Tuning a nanobody against HlyU

The target is a protein annotated as the transcriptional activator HlyU, from a Candidatus Competibacteraceae bacterium. The binding site spans strands and loops, with helices alongside.

Target sequence, possibly a single domain: MAIGSLFKKFLGAGASTPPAAETVDYNGYQIQPQPKQQGGQFVTAGIIRKTIGEQLKEQTFIRADTHTSFDDACAHSVRKAQQIIDEQGDRLFEH

Starting nanobody, 112 residues: EVQLVESGGGLVQAGGSLRLSCVASGITISSNLIAWYRQPPGNERDWVATILGDIIDYADSVKGRFTVSRDNAKNTLYLQMNSLEPEDTATYYCWDNLSKIWGQGTLVTVSS

Computed backbone of the complex, before any changes:
């Protein structure tokens, strides 16, 4: 897993603001984990991006899985995004 | 006292359509993460769709055939199911993430 590069993110915050998660590169796509807070837990969610031609394409995904740890939610969000990319490729940006 | 009540299930031929409703009380559907799940006979519950605000996402198996919508004035979530297949046969549930409350379910049977 290439998640070990998150060393200067939410740990440095130590605040009440939601932490920002680093983008993960995967097969030419950029994955930004963006867990959504619901009560005391975090929901698997994020954004998948890729520049196609001259346009930056974005697709938001959200699931119903919850996690007690922001780190776990981020890891799950990356894995889910990788699964979406593997299954759909560029078609993930088409509705 | 959160309550979710599903309705609209029934028997339908393959290729047909149904619209399910989930009426909520004790929560506001426009602000909570709400999901549709289904449980085929003898199987585990499977995720179908999630809505949080304007963000909606679907399982691959239903994408393009099912559409989630809501009526905030009626505090009701809908699942429009088109092009139904026998594999869509299941009890359909809505679920509120914050309260962890499930509805009682509504049975959909798709015959070939």
């Amino acid at each position: 897993m290439a998640i070990g590069s998150l060393f200067k993110k939410f740990l440095g915050a130590g605040a009440s603001t939601p932490p920002a998660a680093e983008t993960v590169d995967y097969n030419g796509y950029q994955i930004q984990p963006q867990p959504k807070q619901q009560g005391g837990q975090f929901v698997t969610a994020g954004i998948i991006r890729k520049t196609i031609g001259e346009q930056l394409k974005e697709q938001t995904f959200i699931r119903a899985d919850t996690h007690t740890s922001f780190d776990d939610a981020c890891a799950h969000s990356v894995r889910k995004a990788q699964q979406i990319i593997d299954e759909q490729g560029d078609r993930l940006f088409e509705h | 006292e959160v309550q979710l009540v599903e309705s609209g299930g029934g028997l339908v031929q393959a290729g047909g359509s149904l619209r399910l409703s989930c009426v909520a009380s004790g929560i506001t559907i426009s602000s909570n993460l709400i999901a549709w799940y289904r449980q085929p006979p003898g199987n585990e519950r499977d995720w179908v769709a999630t809505i949080l605000g304007d963000i909606i996402d679907y399982a691959d198996s239903v994408k393009g055939r099912f559409t989630v919508s809501r009526d905030n004035a009626k505090n009701t979530l809908y699942l429009q199911m088109n092009s139904l297949e026998p594999e869509d046969t299941a009890t359909y549930y809505c679920w509120d993430n914050l309260s962890k409350i499930w509805g009682q379910g509504t049975l959909v049977t798709v015959s070939s």

Numbering is sequential along each chain, with no antibody scheme. Every mutation is in the nanobody, and each candidate is compared with the working design, the best so far. All structures and binding outcomes here are computed estimates, never measured.

Problem: Does N32T+L52V make the nanobody stickier to the target?

Solution: No, it is predicted to be far less sticky, with no reliable pose. N32 in CDR1 only grazes target Q38, while L52 in CDR2 rests against target K36 and I62. Shortening the leucine may matter more, but the pair cannot be separated here.

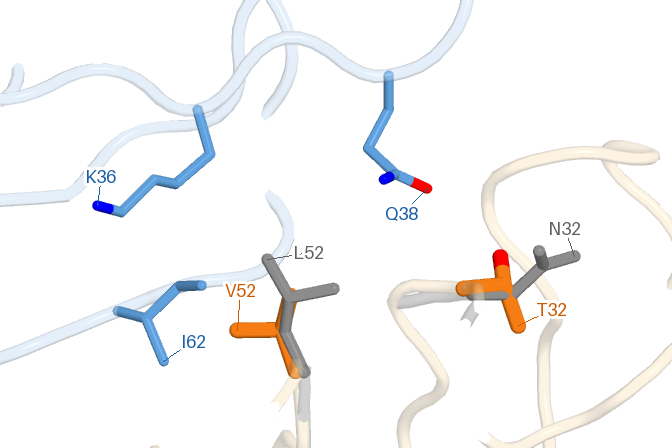
N32T+L52V overlaid on the earlier pose near K36, Q38 and I62, with old side chains gray, new ones orange and target residues blue. Each close-up shows one of several predicted models, with close polar atoms joined by dashes; the description keeps to bonds found in a majority of the models.

Problem: How is binding affected by D57T?

Solution: Very negatively, in the prediction. D57 in CDR2 touches target F61 and I62, hydrogen-bonds to the I62 backbone and forms a salt bridge with target R63. Neutral threonine cannot supply that bridge, which may be why no convincing complex emerges.

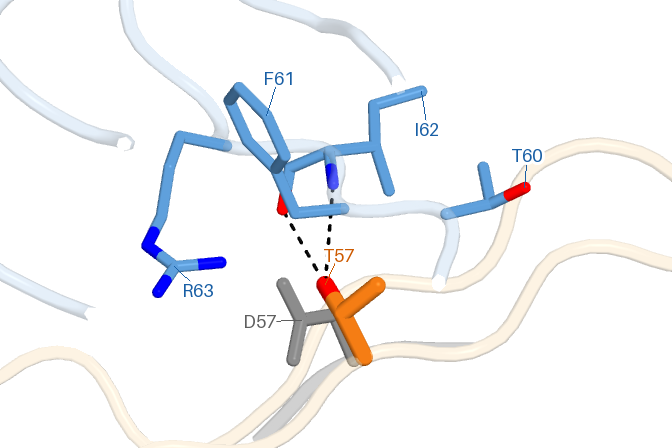
D57T beside target F61, I62 and R63.

Problem: Would L33A make the nanobody better or worse at binding?

Solution: Much worse, as modelled, and its placement becomes uncertain. L33 in CDR1 nestles against target Q38, V43 and I62, with a backbone hydrogen bond to Q38. Alanine keeps the backbone, so lost hydrophobic bulk is the likely cost.

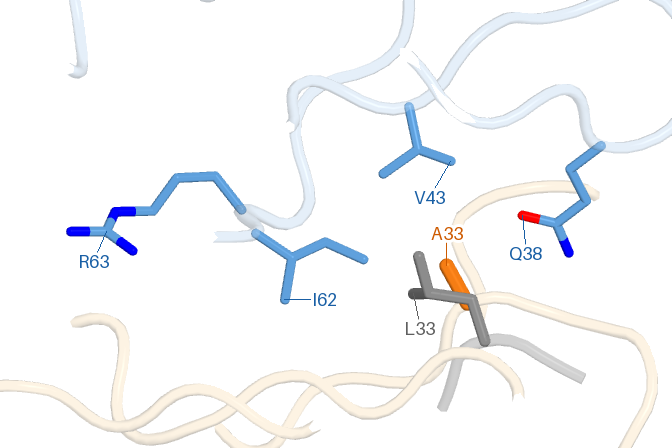
L33A beside target Q38, V43 and I62.

Problem: Does the L33M+N97R variant hold onto the target as well as before?

Solution: No, its predicted hold is far weaker, without a dependable pose. Methionine replaces the leucine that touches target V43 and I62. In CDR3, N97 skims target Q38, V43, A64 and T66, where a long, charged arginine may not fit. Either could be responsible.

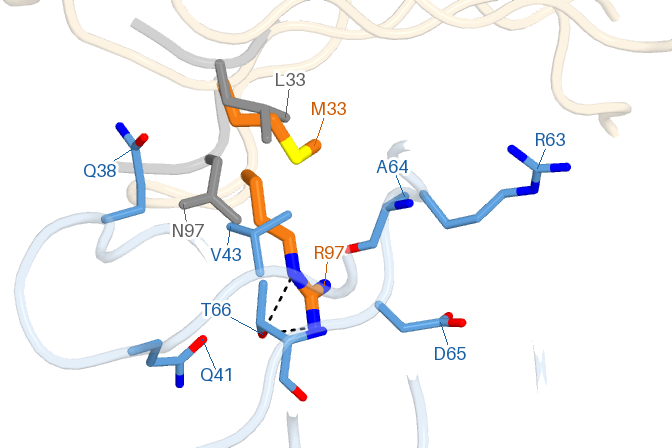
L33M+N97R near target Q38, V43, A64 and T66.

Problem: Does W95A raise, lower or preserve binding?

Solution: It raises predicted binding. W95 in CDR3 lies against target A64, whereas alanine makes no steady contact. Yet the nanobody's N97 gains a hydrogen bond to the A64 backbone, and its L98 now meets target Q38 and Q41, while L33 lets go of Q38 and I62. Removing the big ring seems to let CDR3 settle differently. W95A enters the working design.

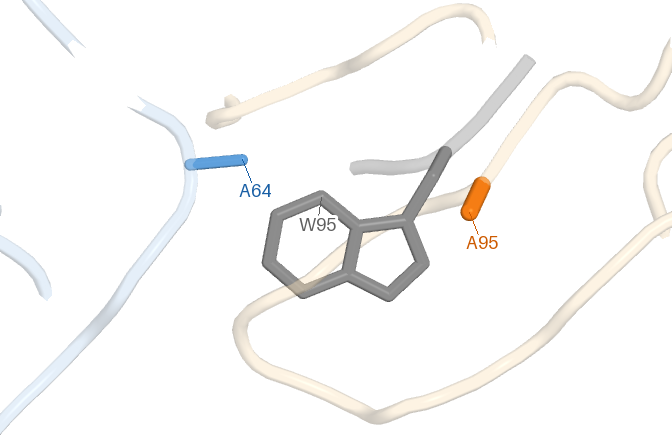
W95A beside target A64.

Problem: Does N32S+D57Y make the nanobody stickier?

Solution: No, the model makes it far less sticky and finds no clear pose. Serine alters only a faint contact with target Q38. Tyrosine replaces the charge facing target R63 with a bulky ring, making it the likelier cause.

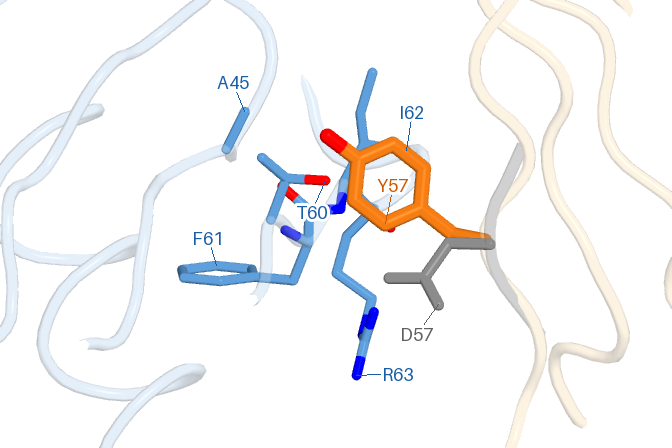
D57Y overlaid on the earlier pose near target F61, I62 and R63.

Problem: How is binding affected by N32I?

Solution: It isn't, really, according to the prediction. Isoleucine brushes target Q38 as lightly as asparagine does, and the nanobody's L98 picks up target T66 without clear benefit. Position 32 seems peripheral, and the working design keeps its asparagine.

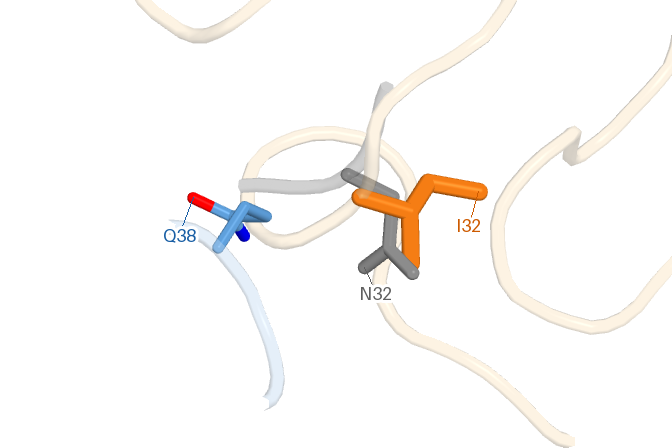
N32I beside target Q38.

Problem: Hypothetically, would D57Q+K100I make the nanobody worse at binding the target, or better?

Solution: Much worse by prediction, with no trustworthy pose. K100 in CDR3 has only a glancing contact with target T66 to lose. Glutamine at 57 can hydrogen-bond but has no charge to offer target R63, a plausible explanation that this pair cannot prove.

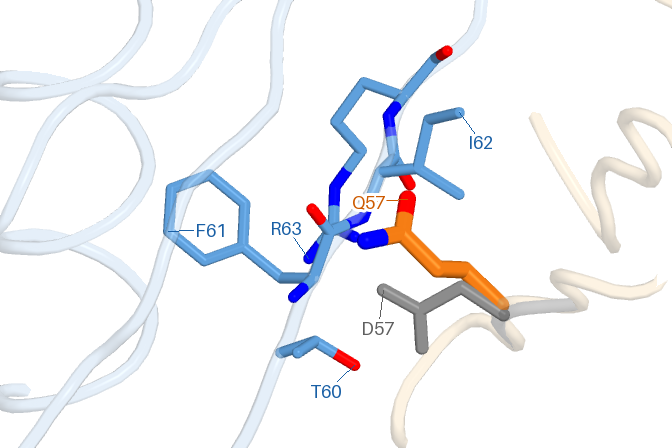
D57Q overlaid on the earlier pose near target I62 and R63.

Problem: Does the D57L variant hold on as well as before?

Solution: No, it is expected to hold far less well, and has no settled pose. Leucine roughly matches aspartate's shape, but its side chain can neither hydrogen-bond to target I62 nor pair with R63. Chemistry appears to count for more than shape here.

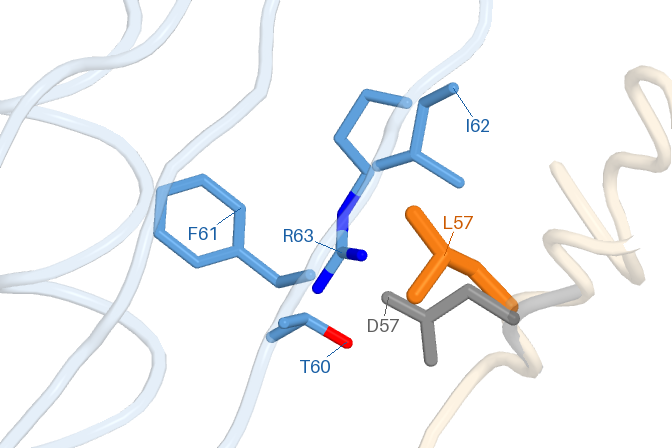
D57L overlaid on the earlier pose near target I62 and R63.

Problem: Does L52R raise, lower or preserve binding?

Solution: It sharply lowers predicted binding, leaving the arrangement unresolved. L52 makes a hydrophobic contact with target I62. Arginine is probably a poor substitute in both shape and charge, especially with target K36 nearby.

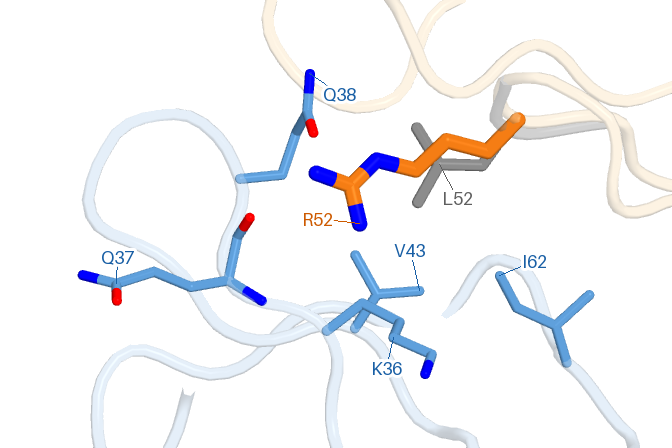
L52R overlaid on the earlier pose near target K36, V43 and I62.

Problem: Does N32H+N97D make the nanobody stickier?

Solution: No, it is computed to be far less sticky, with no credible complex. Histidine changes the marginal contact with target Q38. N97 touches target A64 and hydrogen-bonds to its backbone, and aspartate brings a charge there while losing the side-chain hydrogen bond donor. That is suggestive, though histidine may contribute.

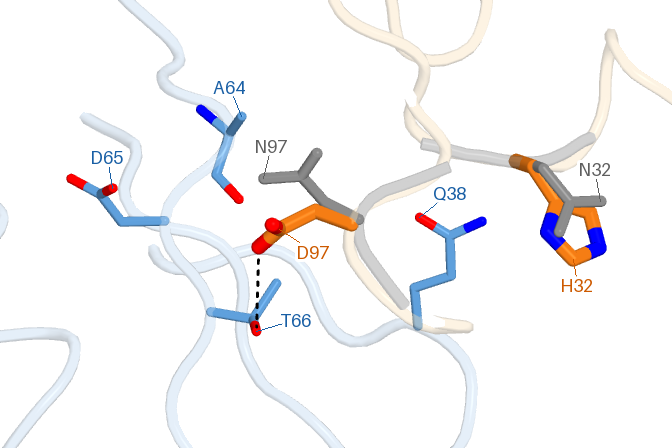
N32H+N97D near target Q38, A64 and T66.

Problem: How is binding affected by D57S+N97D?

Solution: Very negatively, the model suggests, and the pose is in doubt. Serine gives up the salt bridge to target R63, while aspartate alters the partner of the target's A64 backbone. Either could be enough.

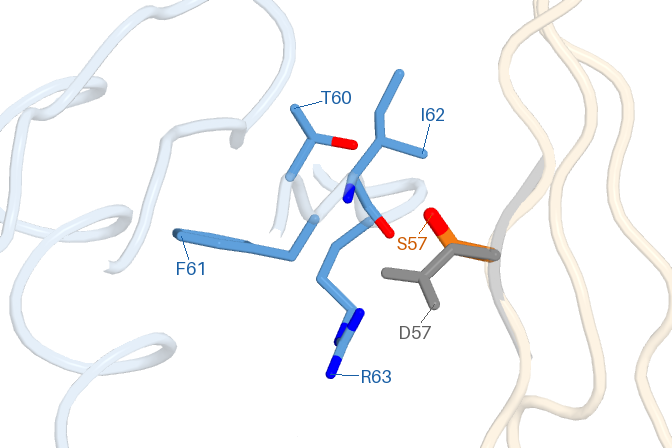
D57S overlaid on the earlier pose near target I62 and R63.

Problem: Would the nanobody be worse or better at binding the target with D57Y+L98V?

Solution: Much worse, the prediction says, and without any firm pose. Tyrosine again removes the charge opposite target R63, and valine shortens the CDR3 side chain that reaches target Q38 and Q41. With position 57 changed too, we learn little about L98.

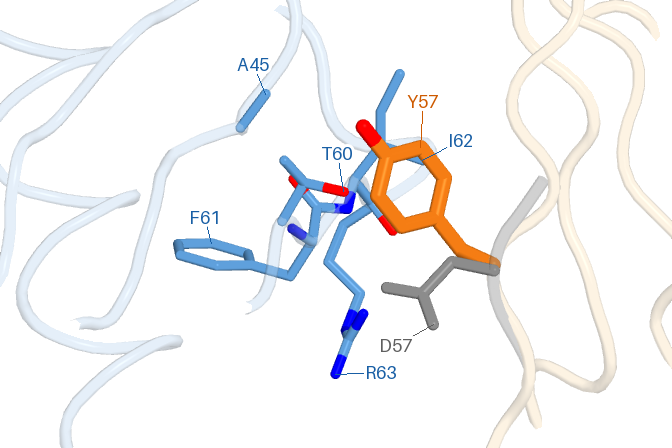
D57Y overlaid on the earlier pose near target F61, I62 and R63.

Problem: Does the L52V variant hold on as well as before?

Solution: No, its modelled hold is far weaker and its placement unreliable. Valine is hydrophobic but a carbon shorter, and may fall short of target I62. This mutation alone could account for the earlier N32T+L52V result.

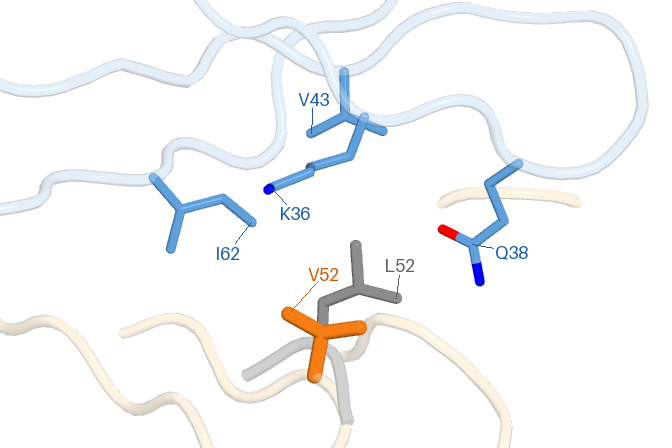
L52V near target K36, V43 and I62.

Problem: Does L52F+D57F raise, lower or preserve binding?

Solution: It lowers predicted binding greatly, and no clear pose remains. Both original residues touch target I62, so two rings may crowd it. The salt bridge to target R63 also goes, which prevents a verdict on L52F itself.

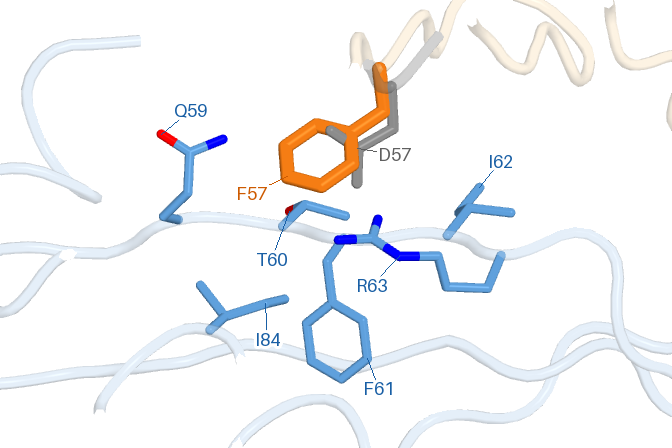
D57F near target F61, I62 and R63.

Problem: Does L33M make the nanobody stickier?

Solution: No, it is predicted to be less sticky. Methionine keeps leucine's current contacts with target V43 and A64 and adds I62 and R63, while the nanobody's D57 gains target F61. However, the nanobody's S31 loses its backbone hydrogen bond to target Q38, T50 leaves target R63, and L98 leaves Q38. The longer side chain seems to gain reach at its neighbors' expense.

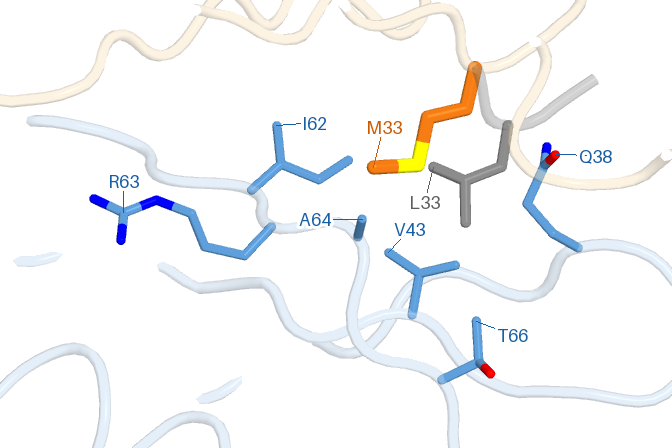
L33M among target V43, I62, R63 and A64.

Problem: How is binding affected by S31G+D57G?

Solution: Very negatively, by this estimate, with no believable pose. S31 in CDR1 bonds to target Q38 through its backbone, which glycine retains but may loosen. Glycine at 57 removes the whole side chain facing target I62 and R63, probably the larger loss.

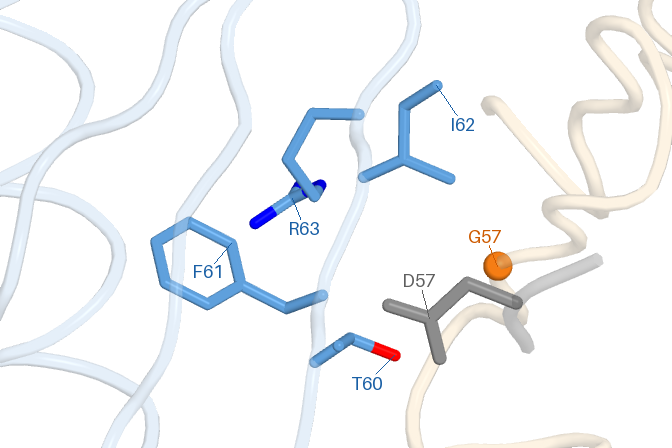
D57G near target I62 and R63.

Problem: Would S31E+N97S leave the nanobody worse at binding the target, or better?

Solution: Better, in the prediction. E31 keeps the backbone hydrogen bond to target Q38. The smaller S97 still hydrogen-bonds to the target's A64 backbone, though it no longer presses against that residue, and the nanobody's L98 gains target T66. These contacts do not fully explain the gain, and neither mutation can be credited alone. Both enter the working design.

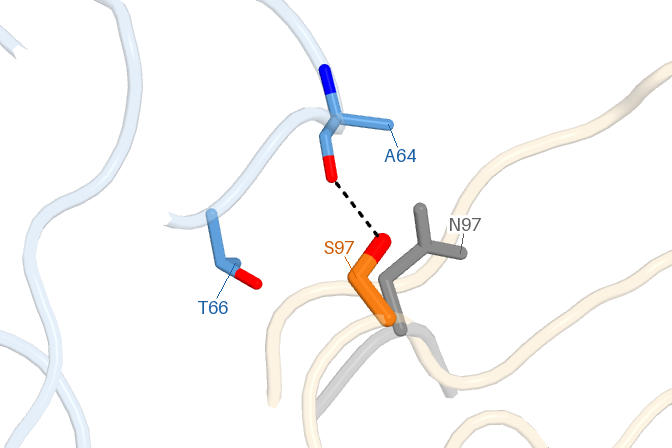
N97S beside target A64 and T66.

The best design overall is S31E+W95A+N97S. It is predicted to bind far better than the starting nanobody, with moderate confidence in its interface.

Final sequence: EVQLVESGGGLVQAGGSLRLSCVASGITISENLIAWYRQPPGNERDWVATILGDIIDYADSVKGRFTVSRDNAKNTLYLQMNSLEPEDTATYYCADSLSKIWGQGTLVTVSS

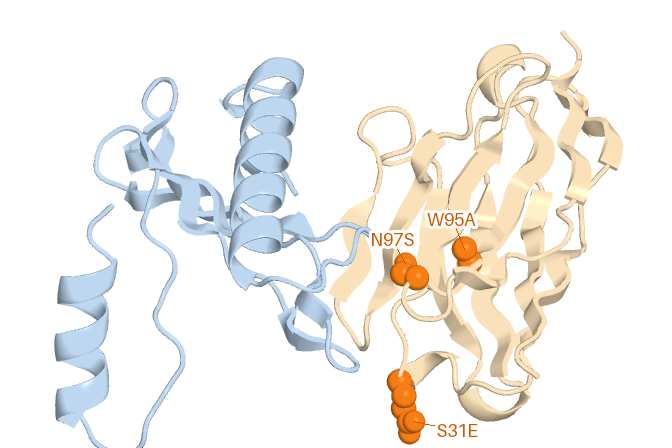
The final complex, target pale blue and nanobody pale orange, with mutated side chains as orange spheres.

So what does this target want? Above all, the predictions favor aspartate at nanobody position 57, pairing with target R63 and hydrogen-bonding to the I62 backbone. They also favor leucine at 52 against target I62, and at 33 against target V43 and A64. The nanobody's W47, T50 and I55 surround the same patch, and its D60 bridges to target R91 despite the nearby negative E87, but none of these four is tested.

In CDR3, the predictions favor a small alanine at 95, a small polar residue at 97 that bonds to the target's A64 backbone, and the retained L98 across target Q38, Q41 and T66. Position 31 reaches target Q38 through its backbone and accepts glutamate, while 32 tolerates isoleucine.

The changes to avoid, on these predictions, are neutralizing D57, shortening or lengthening either leucine at 33 or 52, and restoring tryptophan at 95. Charged residues at 97 also look risky, although they appear only alongside other mutations.